# Side-chain replacements in a nanobody against a Chloroflexota nucleotidyltransferase domain-containing protein

Target, a nucleotidyltransferase domain-containing protein from Chloroflexota: MPNQTVQQAIQMMVERLVARFDPEQIILFGSQARESANPASDVDLLVIMPFSGSKRAKQLEMRVALRDITIPKDIILATPDEVTRRRDIVGTIIRPALREGKVLYARSPE

Starting nanobody binder, numbered sequentially like the target: DVQLQASGGGSVQAGGSLRLSCVASQNLRNFPVLGWYRQVPGSQRERVALIFRSSIGYAGSVEGRFTISRDNAKNSIYLQMNNLKPEDSAVYYCRAANGNNYWGQGTQVTVSS

In silico complex, binder last:
């Protein structure tokens, strides 16, 4: 489990991403999702949502929204269709994120 | 059961203002998600403004013009809409969510040029 300071930053990032982007899911993956994570490890978030236009531009918008939260972080954006296509493909970021990541937020069903 | 009653819509000329209200039948603290969405016939409902716990976010097309707020004592969510444009015309729906989604009945906003 992340330590309390990193956990508070993760919670703040999730709350801001949800309010500003209304995603379908946010998944914590990588080293911070593992029990042995140290505070210096990057926080890796997979944000799943539909979007139009450039993925790179939308990811930048998210990073700008979180810039005052200074812990090391990486934001990976994927559409739901992309997740469906790649969830079982070895070597993608999406597969291990879904298999070993921790779901931090999921939108309520309609 | 949770009920949301939306009101405050109407007709206004471009540049005008309206304030939407949504009264919930339960304590707003029961809902980590509170928001306003809008829908034009034939299109999907789109997010206008959202409160998630302590954070607030807006659609880019309304940022700087619209303000979402809440009054927990009145179990009410508000949307102050300033400098309205014809493209803001839509039915506006309030939303409250926890494990379930609850929607208001909608209130029509019509902005004429």
């Amino acid at each position: 489990m992340p330590n309390q300071t990193v956990q508070q930053a993760i919670q703040m990032m999730v709350e801001r991403l949800v309010a500003r982007f209304d995603p379908e899911q946010i998944i914590l993956f990588g080293s911070q999702a593992r029990e042995s994570a140290n505070p210096a490890s990057d926080v890796d978030l997979l944000v799943i949502m539909p979007f139009s236009g450039s993925k790179r531009a939308k990811q930048l918008e998210m990073r700008v929204a979180l810039r005052d939260i200074t812990i090391p972080k990486d934001i990976i954006l994927a559409t739901p269709d992309e997740v469906t296509r790649r969830r079982d493909i070895v070597g993608t970021i999406i597969r291990p994120a879904l298999r070993e990541g921790k779901v931090l937020y999921a939108r309520s069903p309609e | 059961d949770v009920q949301l009653q939306a009101s405050g819509g109407g007709s206004v000329q471009a540049g005008g203002s309206l304030r939407l209200s949504c009264v919930a039948s339960q304590n707003l603290r029961n809902f980590p998600v509170l928001g306003w969405y809008r829908q034009v016939p034939g299109s999907q409902r789109e997010r206008v403004a959202l409160i998630f716990r302590s954070s607030i976010g807006y659609a880019g097309s309304v940022e700087g013009r619209f303000t979402i707020s809440r009054d927990n004592a009145k179990n009410s969510i508000y949307l102050q809409m300033n400098n309205l444009k014809p493209e803001d015309s839509a039915v506006y729906y309030c939303r409250a969510a926890n494990g379930n989604n609850y929607w208001g009945q909608g209130t029509q906003v019509t902005v004429s040029s």

All structures and binding effects described here were predicted by computation, and none was measured.

## Candidate 1: G57S

The binder's Gly57, in CDR2, lay in marginal contact with the target's helical residues Ala19 and Arg20. The predicted effect of G57S on binding was strongly negative, and the starting design remained the incumbent. The candidate had no reliable docked position. Even a small side chain may have crowded the helix, or the binder's backbone may have needed a conformation peculiar to glycine.

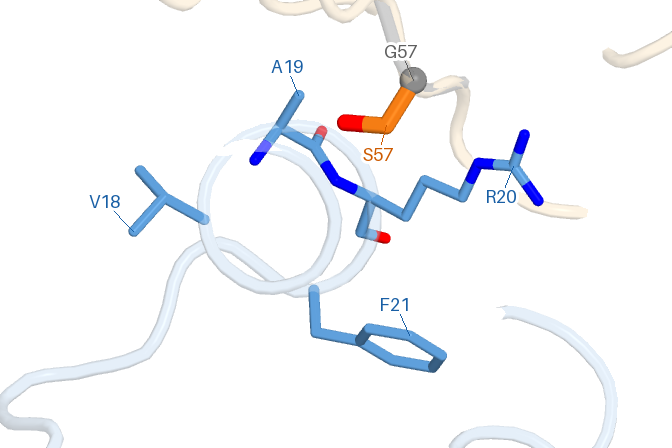
G57S overlaid on the incumbent's pose near target Ala19 and Arg20, with the old side chain gray, the new one orange and target residues blue. Throughout, dashed lines are the polar contacts of just the one model drawn; the text counts only contacts that most of the models share.

## Candidate 2: R29L and G57T

Arg29, in the binder's CDR1, had no persistent contact with the target, while Gly57 grazed target Ala19 and Arg20. Applied to the incumbent, R29L and G57T were predicted to disfavor binding sharply and were dropped. No dependable complex emerged. The branched threonine was the likelier cause, since the smaller serine had already been poorly tolerated there.

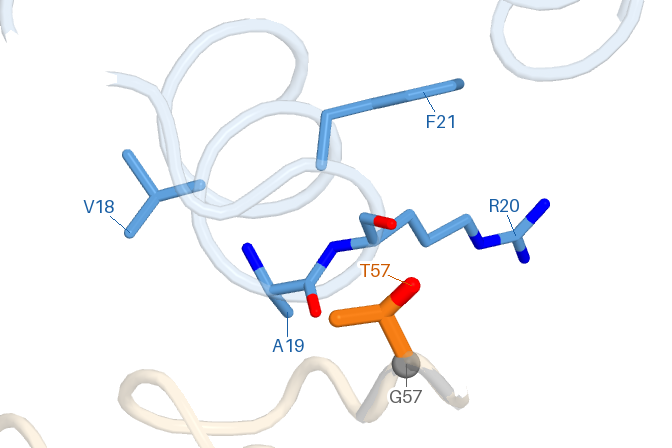
G57T overlaid on the incumbent's pose near target Ala19 and Arg20.

## Candidate 3: L50I, S54G and G57R

In the binder's CDR2, Leu50 rested against target Val18, Ala19 and Asp22, Ser54 hydrogen-bonded to target Glu15, and Gly57 skirted the helix. With L50I, S54G and G57R, the binder was expected to bind far less avidly, and the incumbent stayed. Docking became uncertain. Reshaped packing, a deleted hydroxyl or a long side chain at position 57 could each have been responsible.

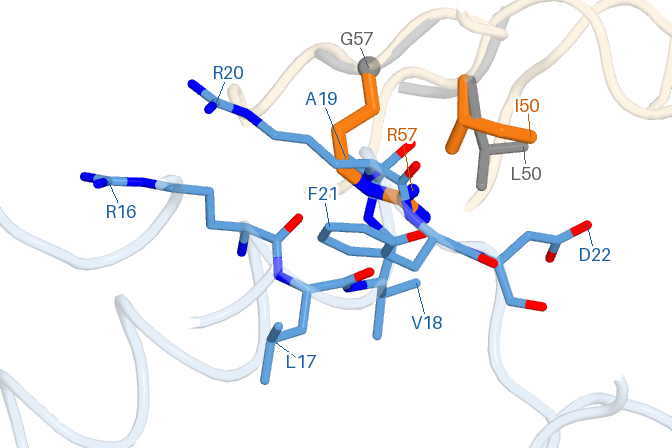
L50I and G57R overlaid on the incumbent's pose near target Val18, Ala19, Arg20 and Asp22.

## Candidate 4: Y58G

The binder's Tyr58, in CDR2, made no lasting contact with the target. Against the incumbent, Y58G was computed to be much worse and was discarded. The binder no longer had a well-defined placement, which direct contacts did not explain. Removing the ring and creating consecutive glycines may have loosened the structure supporting CDR2.

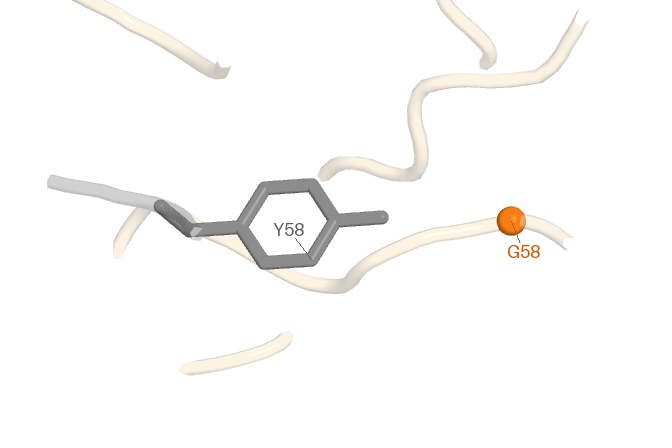
Y58G overlaid on the incumbent's pose, with no target residue close enough to be drawn.

## Candidate 5: L50F, S54E and S55N

Binder Leu50 contacted target Val18, Ala19 and Asp22, while Ser54 hydrogen-bonded to target Glu15 and Ser55 lay against it. In the modelling, L50F, S54E and S55N amounted to a large loss for binding and were not kept. No credible arrangement of the two chains was found. A carboxylate beside Glu15 could have been repelled, and the other enlarged side chains may have fitted poorly.

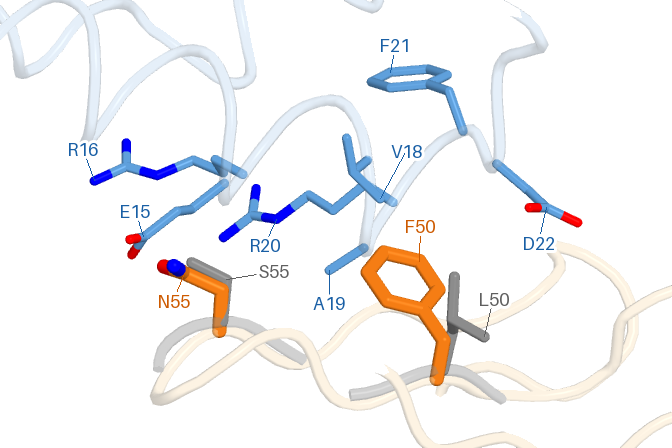
L50F and S55N overlaid on the incumbent's pose near target Glu15, Val18, Ala19 and Asp22.

## Candidate 6: G99S

Gly99, in the binder's CDR3, brushed Ser108 and Pro109 in the target's C-terminal loop. The predicted effect of G99S on binding was positive, and this candidate became the incumbent. Ser99 made the same faint contacts, so these did not account for the gain. Serine may have restricted the flexibility of CDR3 and favored its bound shape.

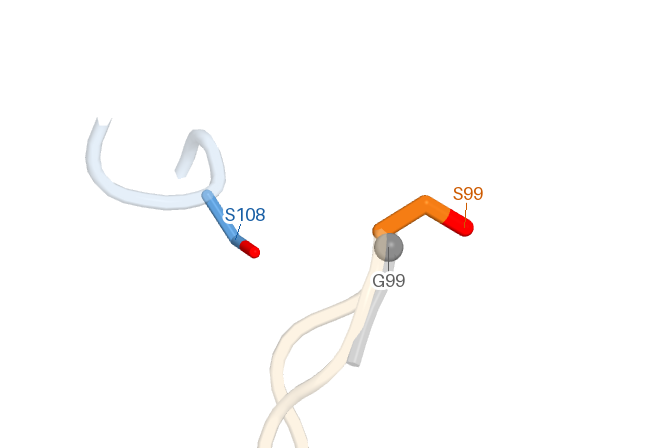
G99S beside target Ser108.

## Candidate 7: F52L, S54L and S55D

The binder's Phe52, in CDR2, lay across target Glu15, Val18 and Ala19 and reached Tyr105 on a strand. Binder Ser54 and Ser55 both engaged Glu15. Applied to the incumbent, F52L, S54L and S55D were predicted to disfavor binding heavily and were set aside. The complex could not be modelled reliably. Loss of the ring, loss of the Ser54 hydrogen bond and an acid near Glu15 were all plausible causes.

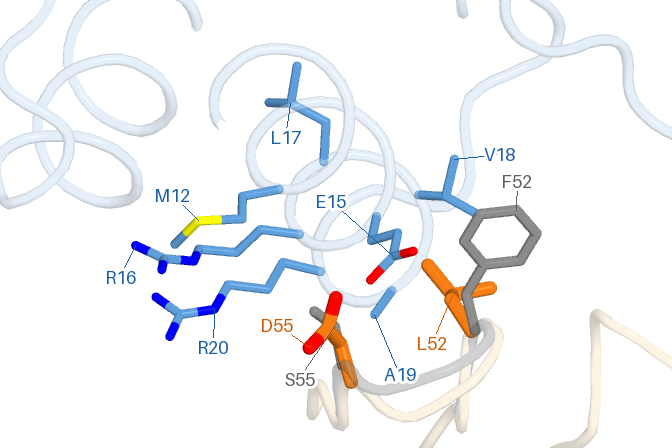
F52L and S55D overlaid on the incumbent's pose near target Glu15, Val18 and Ala19.

## Candidate 8: N98Q and N101E

In the incumbent's CDR3, Asn98 hydrogen-bonded through its backbone to target Ser108, and Asn101 hydrogen-bonded to target Glu110. With N98Q and N101E, the binder was expected to bind less avidly, so neither was retained. Gln98 preserved its backbone bond, and Glu101 formed a backbone bond to Ser108. However, Glu110 lost its bonds to both position 101 and the binder's framework Trp103, possibly because the new negative charge displaced it.

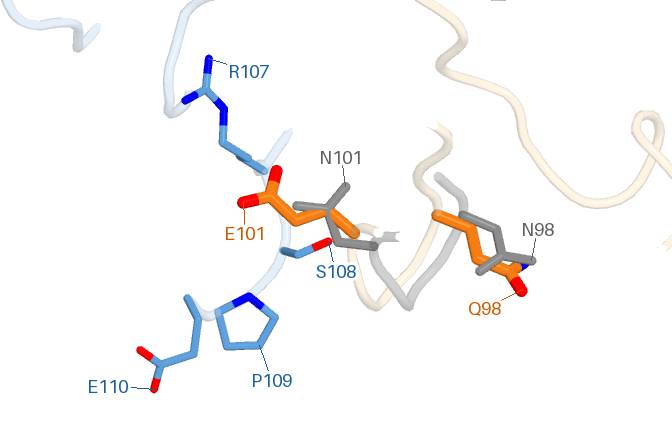
N98Q and N101E beside target Arg107, Ser108, Pro109 and Glu110.

## Candidate 9: F52I and A97Y

Binder Phe52 covered target Glu15, Val18, Ala19 and Tyr105, and Ala97 in CDR3 only just reached target Ser108. Compared with the incumbent, F52I with A97Y was computed to be much worse and was not carried forward. The candidate lacked a trustworthy binding position. Isoleucine may have covered the patch less well than a flat ring, or tyrosine may have been too bulky at position 97.

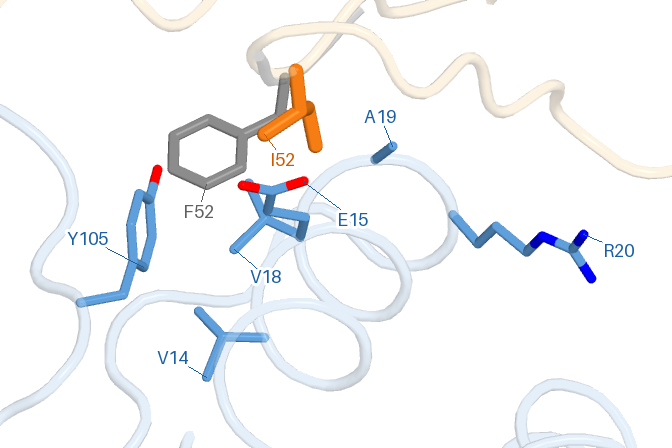
F52I overlaid on the incumbent's pose near target Glu15, Val18, Ala19 and Tyr105.

## Candidate 10: L50M, R53L and S55N

The binder's Leu50 sat against target Val18, Ala19 and Asp22, and its CDR2 residues Arg53 and Ser55 lay against target Glu15. L50M, R53L and S55N together appeared in the predictions as a major loss for binding, leaving the incumbent in place. No convincing interface was obtained. Removing the positive charge near Glu15 may have contributed, as may altered packing at positions 50 and 55.

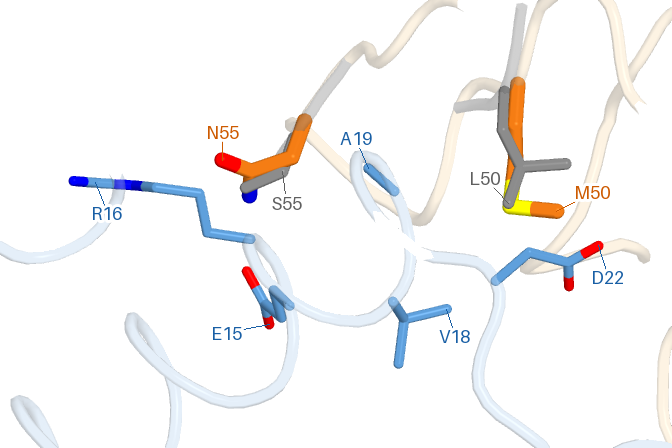
L50M and S55N near target Glu15, Val18, Ala19 and Asp22.

## Candidate 11: R53K and N101T

Binder Arg53 rested on target Glu15, and binder Asn101 hydrogen-bonded to target Glu110. The predicted effect of R53K and N101T on binding was positive, and both entered the incumbent. Lys53 kept the charge and the contact with Glu15. Thr101 hydrogen-bonded to the backbone of target Ser108 and Pro109, made a backbone-to-backbone bond with Pro109 and nestled against Glu110. This closer fit to the loop suggested a role for threonine, although neither replacement was tested alone.

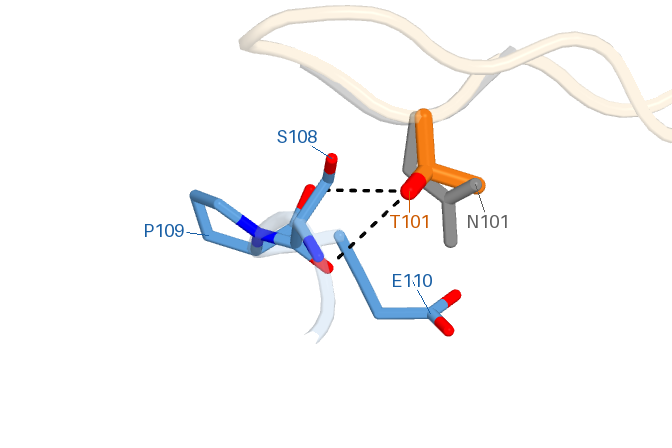
N101T beside target Ser108, Pro109 and Glu110.

## Candidate 12: K53R, S99N and T101N

Binder Lys53 contacted target Glu15, Ser99 grazed target Ser108 and Pro109, and Thr101 bonded to the backbone of both. Applied to the incumbent, K53R, S99N and T101N were predicted to disfavor binding and were dropped. Arg53 formed a salt bridge with Glu15, and Asn99 made a backbone hydrogen bond to Ser108, but Asn101 bonded only to target Glu110. The new interactions apparently did not compensate for threonine's hold on the loop.

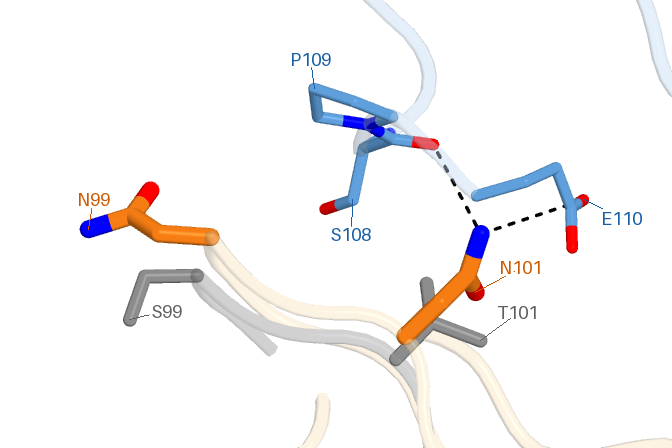
S99N and T101N beside target Ser108, Pro109 and Glu110.

## Candidate 13: L50D

The binder's Leu50 was seated against target Val18, Ala19 and Asp22. With L50D, the binder was expected to bind much less avidly, and the incumbent was unchanged. The candidate could not be docked with confidence. Aspartate probably sacrificed hydrophobic packing on Val18 and Ala19 while placing a partly buried negative charge next to Asp22.

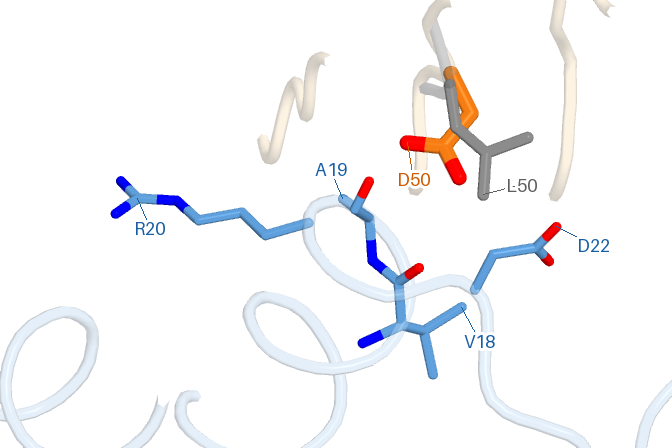
L50D overlaid on the incumbent's pose near target Val18, Ala19, Arg20 and Asp22.

## Candidate 14: L28I, F52Y and N100R

Binder Leu28, in CDR1, had no regular target contact. Phe52 spanned target Glu15, Val18, Ala19 and Tyr105, and Asn100 in CDR3 lightly touched target Ser108 and Pro109. Relative to the incumbent, the candidate with L28I, F52Y and N100R was computed to be better and took its place.

Ile28 stayed clear of the target, Tyr52 retained the ring's contacts, and Arg100 extended the faint contact to target Glu110. Binder Thr101 lost a hydrogen bond to the Pro109 backbone but kept their backbone-to-backbone bond. The contacts offered no clear explanation, although attraction between Arg100 and Glu110 may have helped.

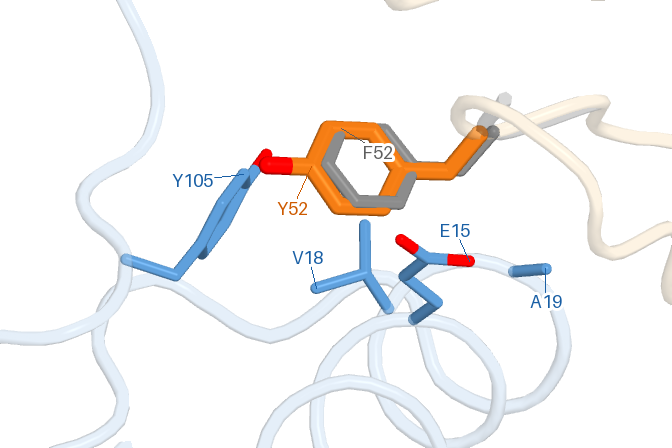
F52Y beside target Glu15, Val18, Ala19 and Tyr105.

## Candidate 15: K53E and S99R

Binder Lys53 lay against target Glu15, and Ser99 skimmed target Ser108 and Pro109. By prediction, K53E with S99R was a large loss for binding, and both were discarded. Glu53 still contacted Glu15, now bringing like charges together. Arg99 made a backbone hydrogen bond to Ser108, and the binder's framework Arg47 gained a bond to the backbone of target Ala19. Binder Thr101, however, lost its bonds to the backbone of Ser108 and Pro109. Repulsion and a disturbed CDR3 probably outweighed the additions.

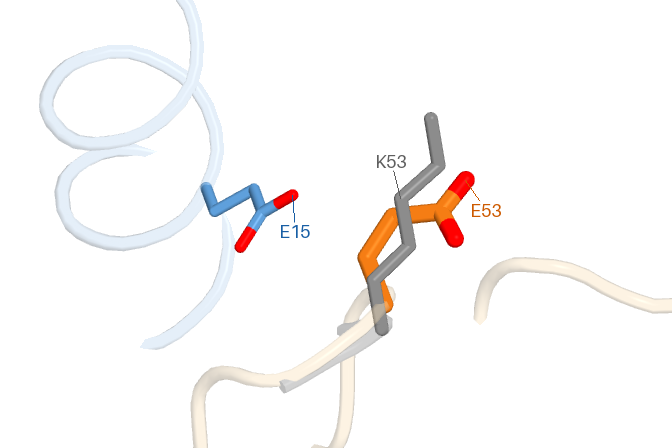
K53E beside target Glu15.

## Candidate 16: S55G, S99N and T101E

Binder Ser55 contacted target Glu15, and Ser99 lay at the edge of the target's C-terminal loop. Thr101 hydrogen-bonded to Ser108 and Pro109 of that loop and rested on Glu110. The predicted effect of S55G, S99N and T101E on binding was strongly negative, so the incumbent stood. No reliable complex was produced. Glutamate would have removed threonine's hydroxyl and put an acid near Glu110, as in candidate 8, but its share of the loss was not isolated.

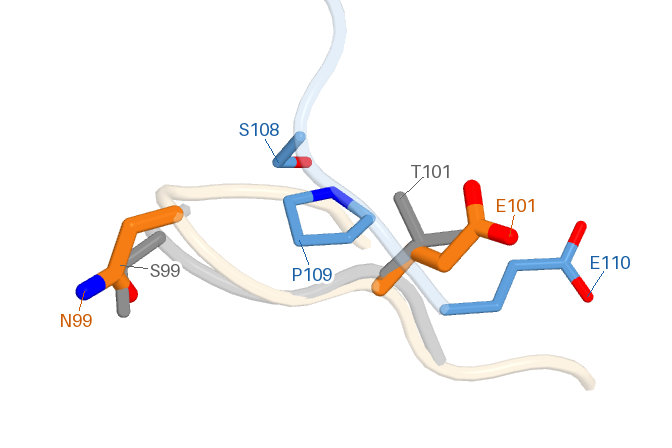
S99N and T101E overlaid on the incumbent's pose near target Ser108, Pro109 and Glu110.

## Candidate 17: R29S

The binder's Arg29, in CDR1, made no sustained contact with the target. Applied to the incumbent, R29S was predicted to be roughly binding-neutral and was not adopted. Ser29 likewise stayed away from the interface. The arginine thus seemed dispensable, which was consistent with G57T having driven the result for candidate 2.

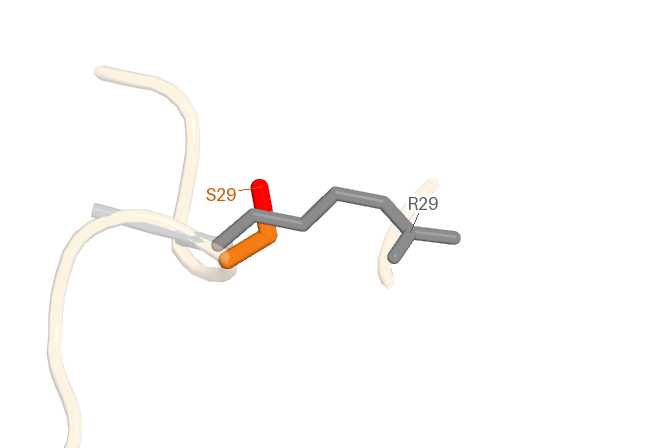
R29S, with no target residue close enough to be drawn.

## Candidate 18: G57N and A97G

Binder Gly57 grazed target Ala19 and Arg20, and binder Ala97 grazed target Ser108. With G57N and A97G, the binder was expected to bind far less avidly, and neither was kept. Its placement was again uncertain. The result matched every other replacement of Gly57, although added flexibility in CDR3 may also have mattered.

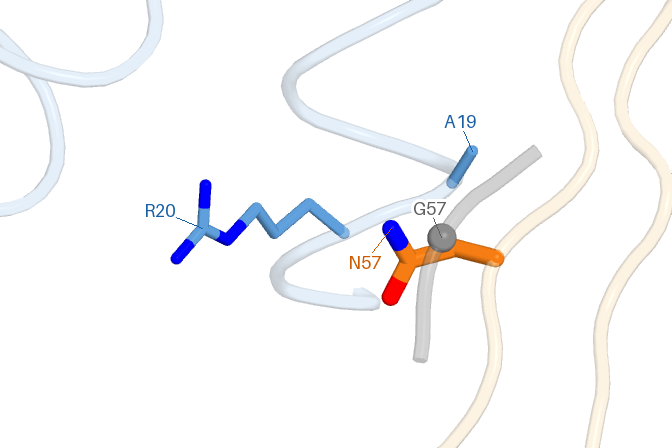
G57N beside target Ala19 and Arg20.

## Final design

The best design was candidate 14, which carried L28I, F52Y, R53K, G99S, N100R and N101T. It had a confidently modelled interface and was predicted to bind far better than the starting nanobody.

Final sequence: DVQLQASGGGSVQAGGSLRLSCVASQNIRNFPVLGWYRQVPGSQRERVALIYKSSIGYAGSVEGRFTISRDNAKNSIYLQMNNLKPEDSAVYYCRAANSRTYWGQGTQVTVSS

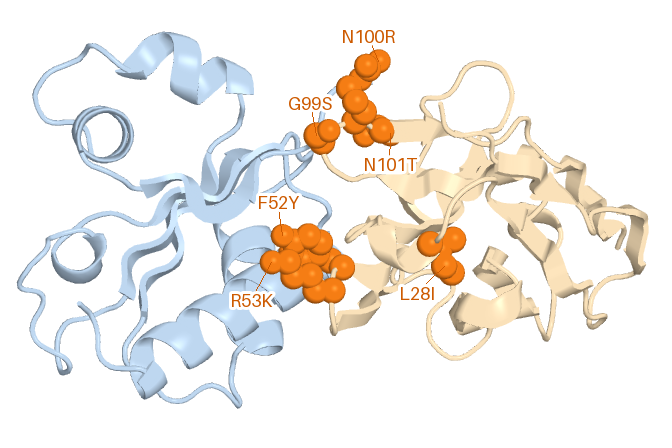
The whole final complex, with the target pale blue, the binder pale orange and side chains that differ from the start shown as orange spheres.

## What the predictions favored against this target

On the target's helix, the predictions favored leucine at binder position 50 and an aromatic ring at 52 to cover Val18 and Ala19, with the ring also reaching Tyr105. Target Glu15 was best matched by a positive residue at 53 and serines at 54 and 55. The binder's framework Tyr37 hydrogen-bonded to target Asp22, Arg95 in CDR3 formed a salt bridge with it, and Arg47 contacted Asp22 and bonded to the backbone of target Arg20. These three binder residues were never varied.

At the target's C-terminal loop, the favored binder combined a backbone bond from position 98 to Ser108, serine at 99, threonine at 101 bonded to Ser108 and Pro109, and Trp103 against Glu110. Arginine at 100 was compatible with this arrangement.

The predictions argued against replacing binder Gly57, stripping the ring from Tyr58, or placing acidic side chains near target Glu15, Asp22 or Glu110. Only G57S, Y58G, G99S, L50D and R29S were tested singly, so the other preferences remained inferences from combined replacements.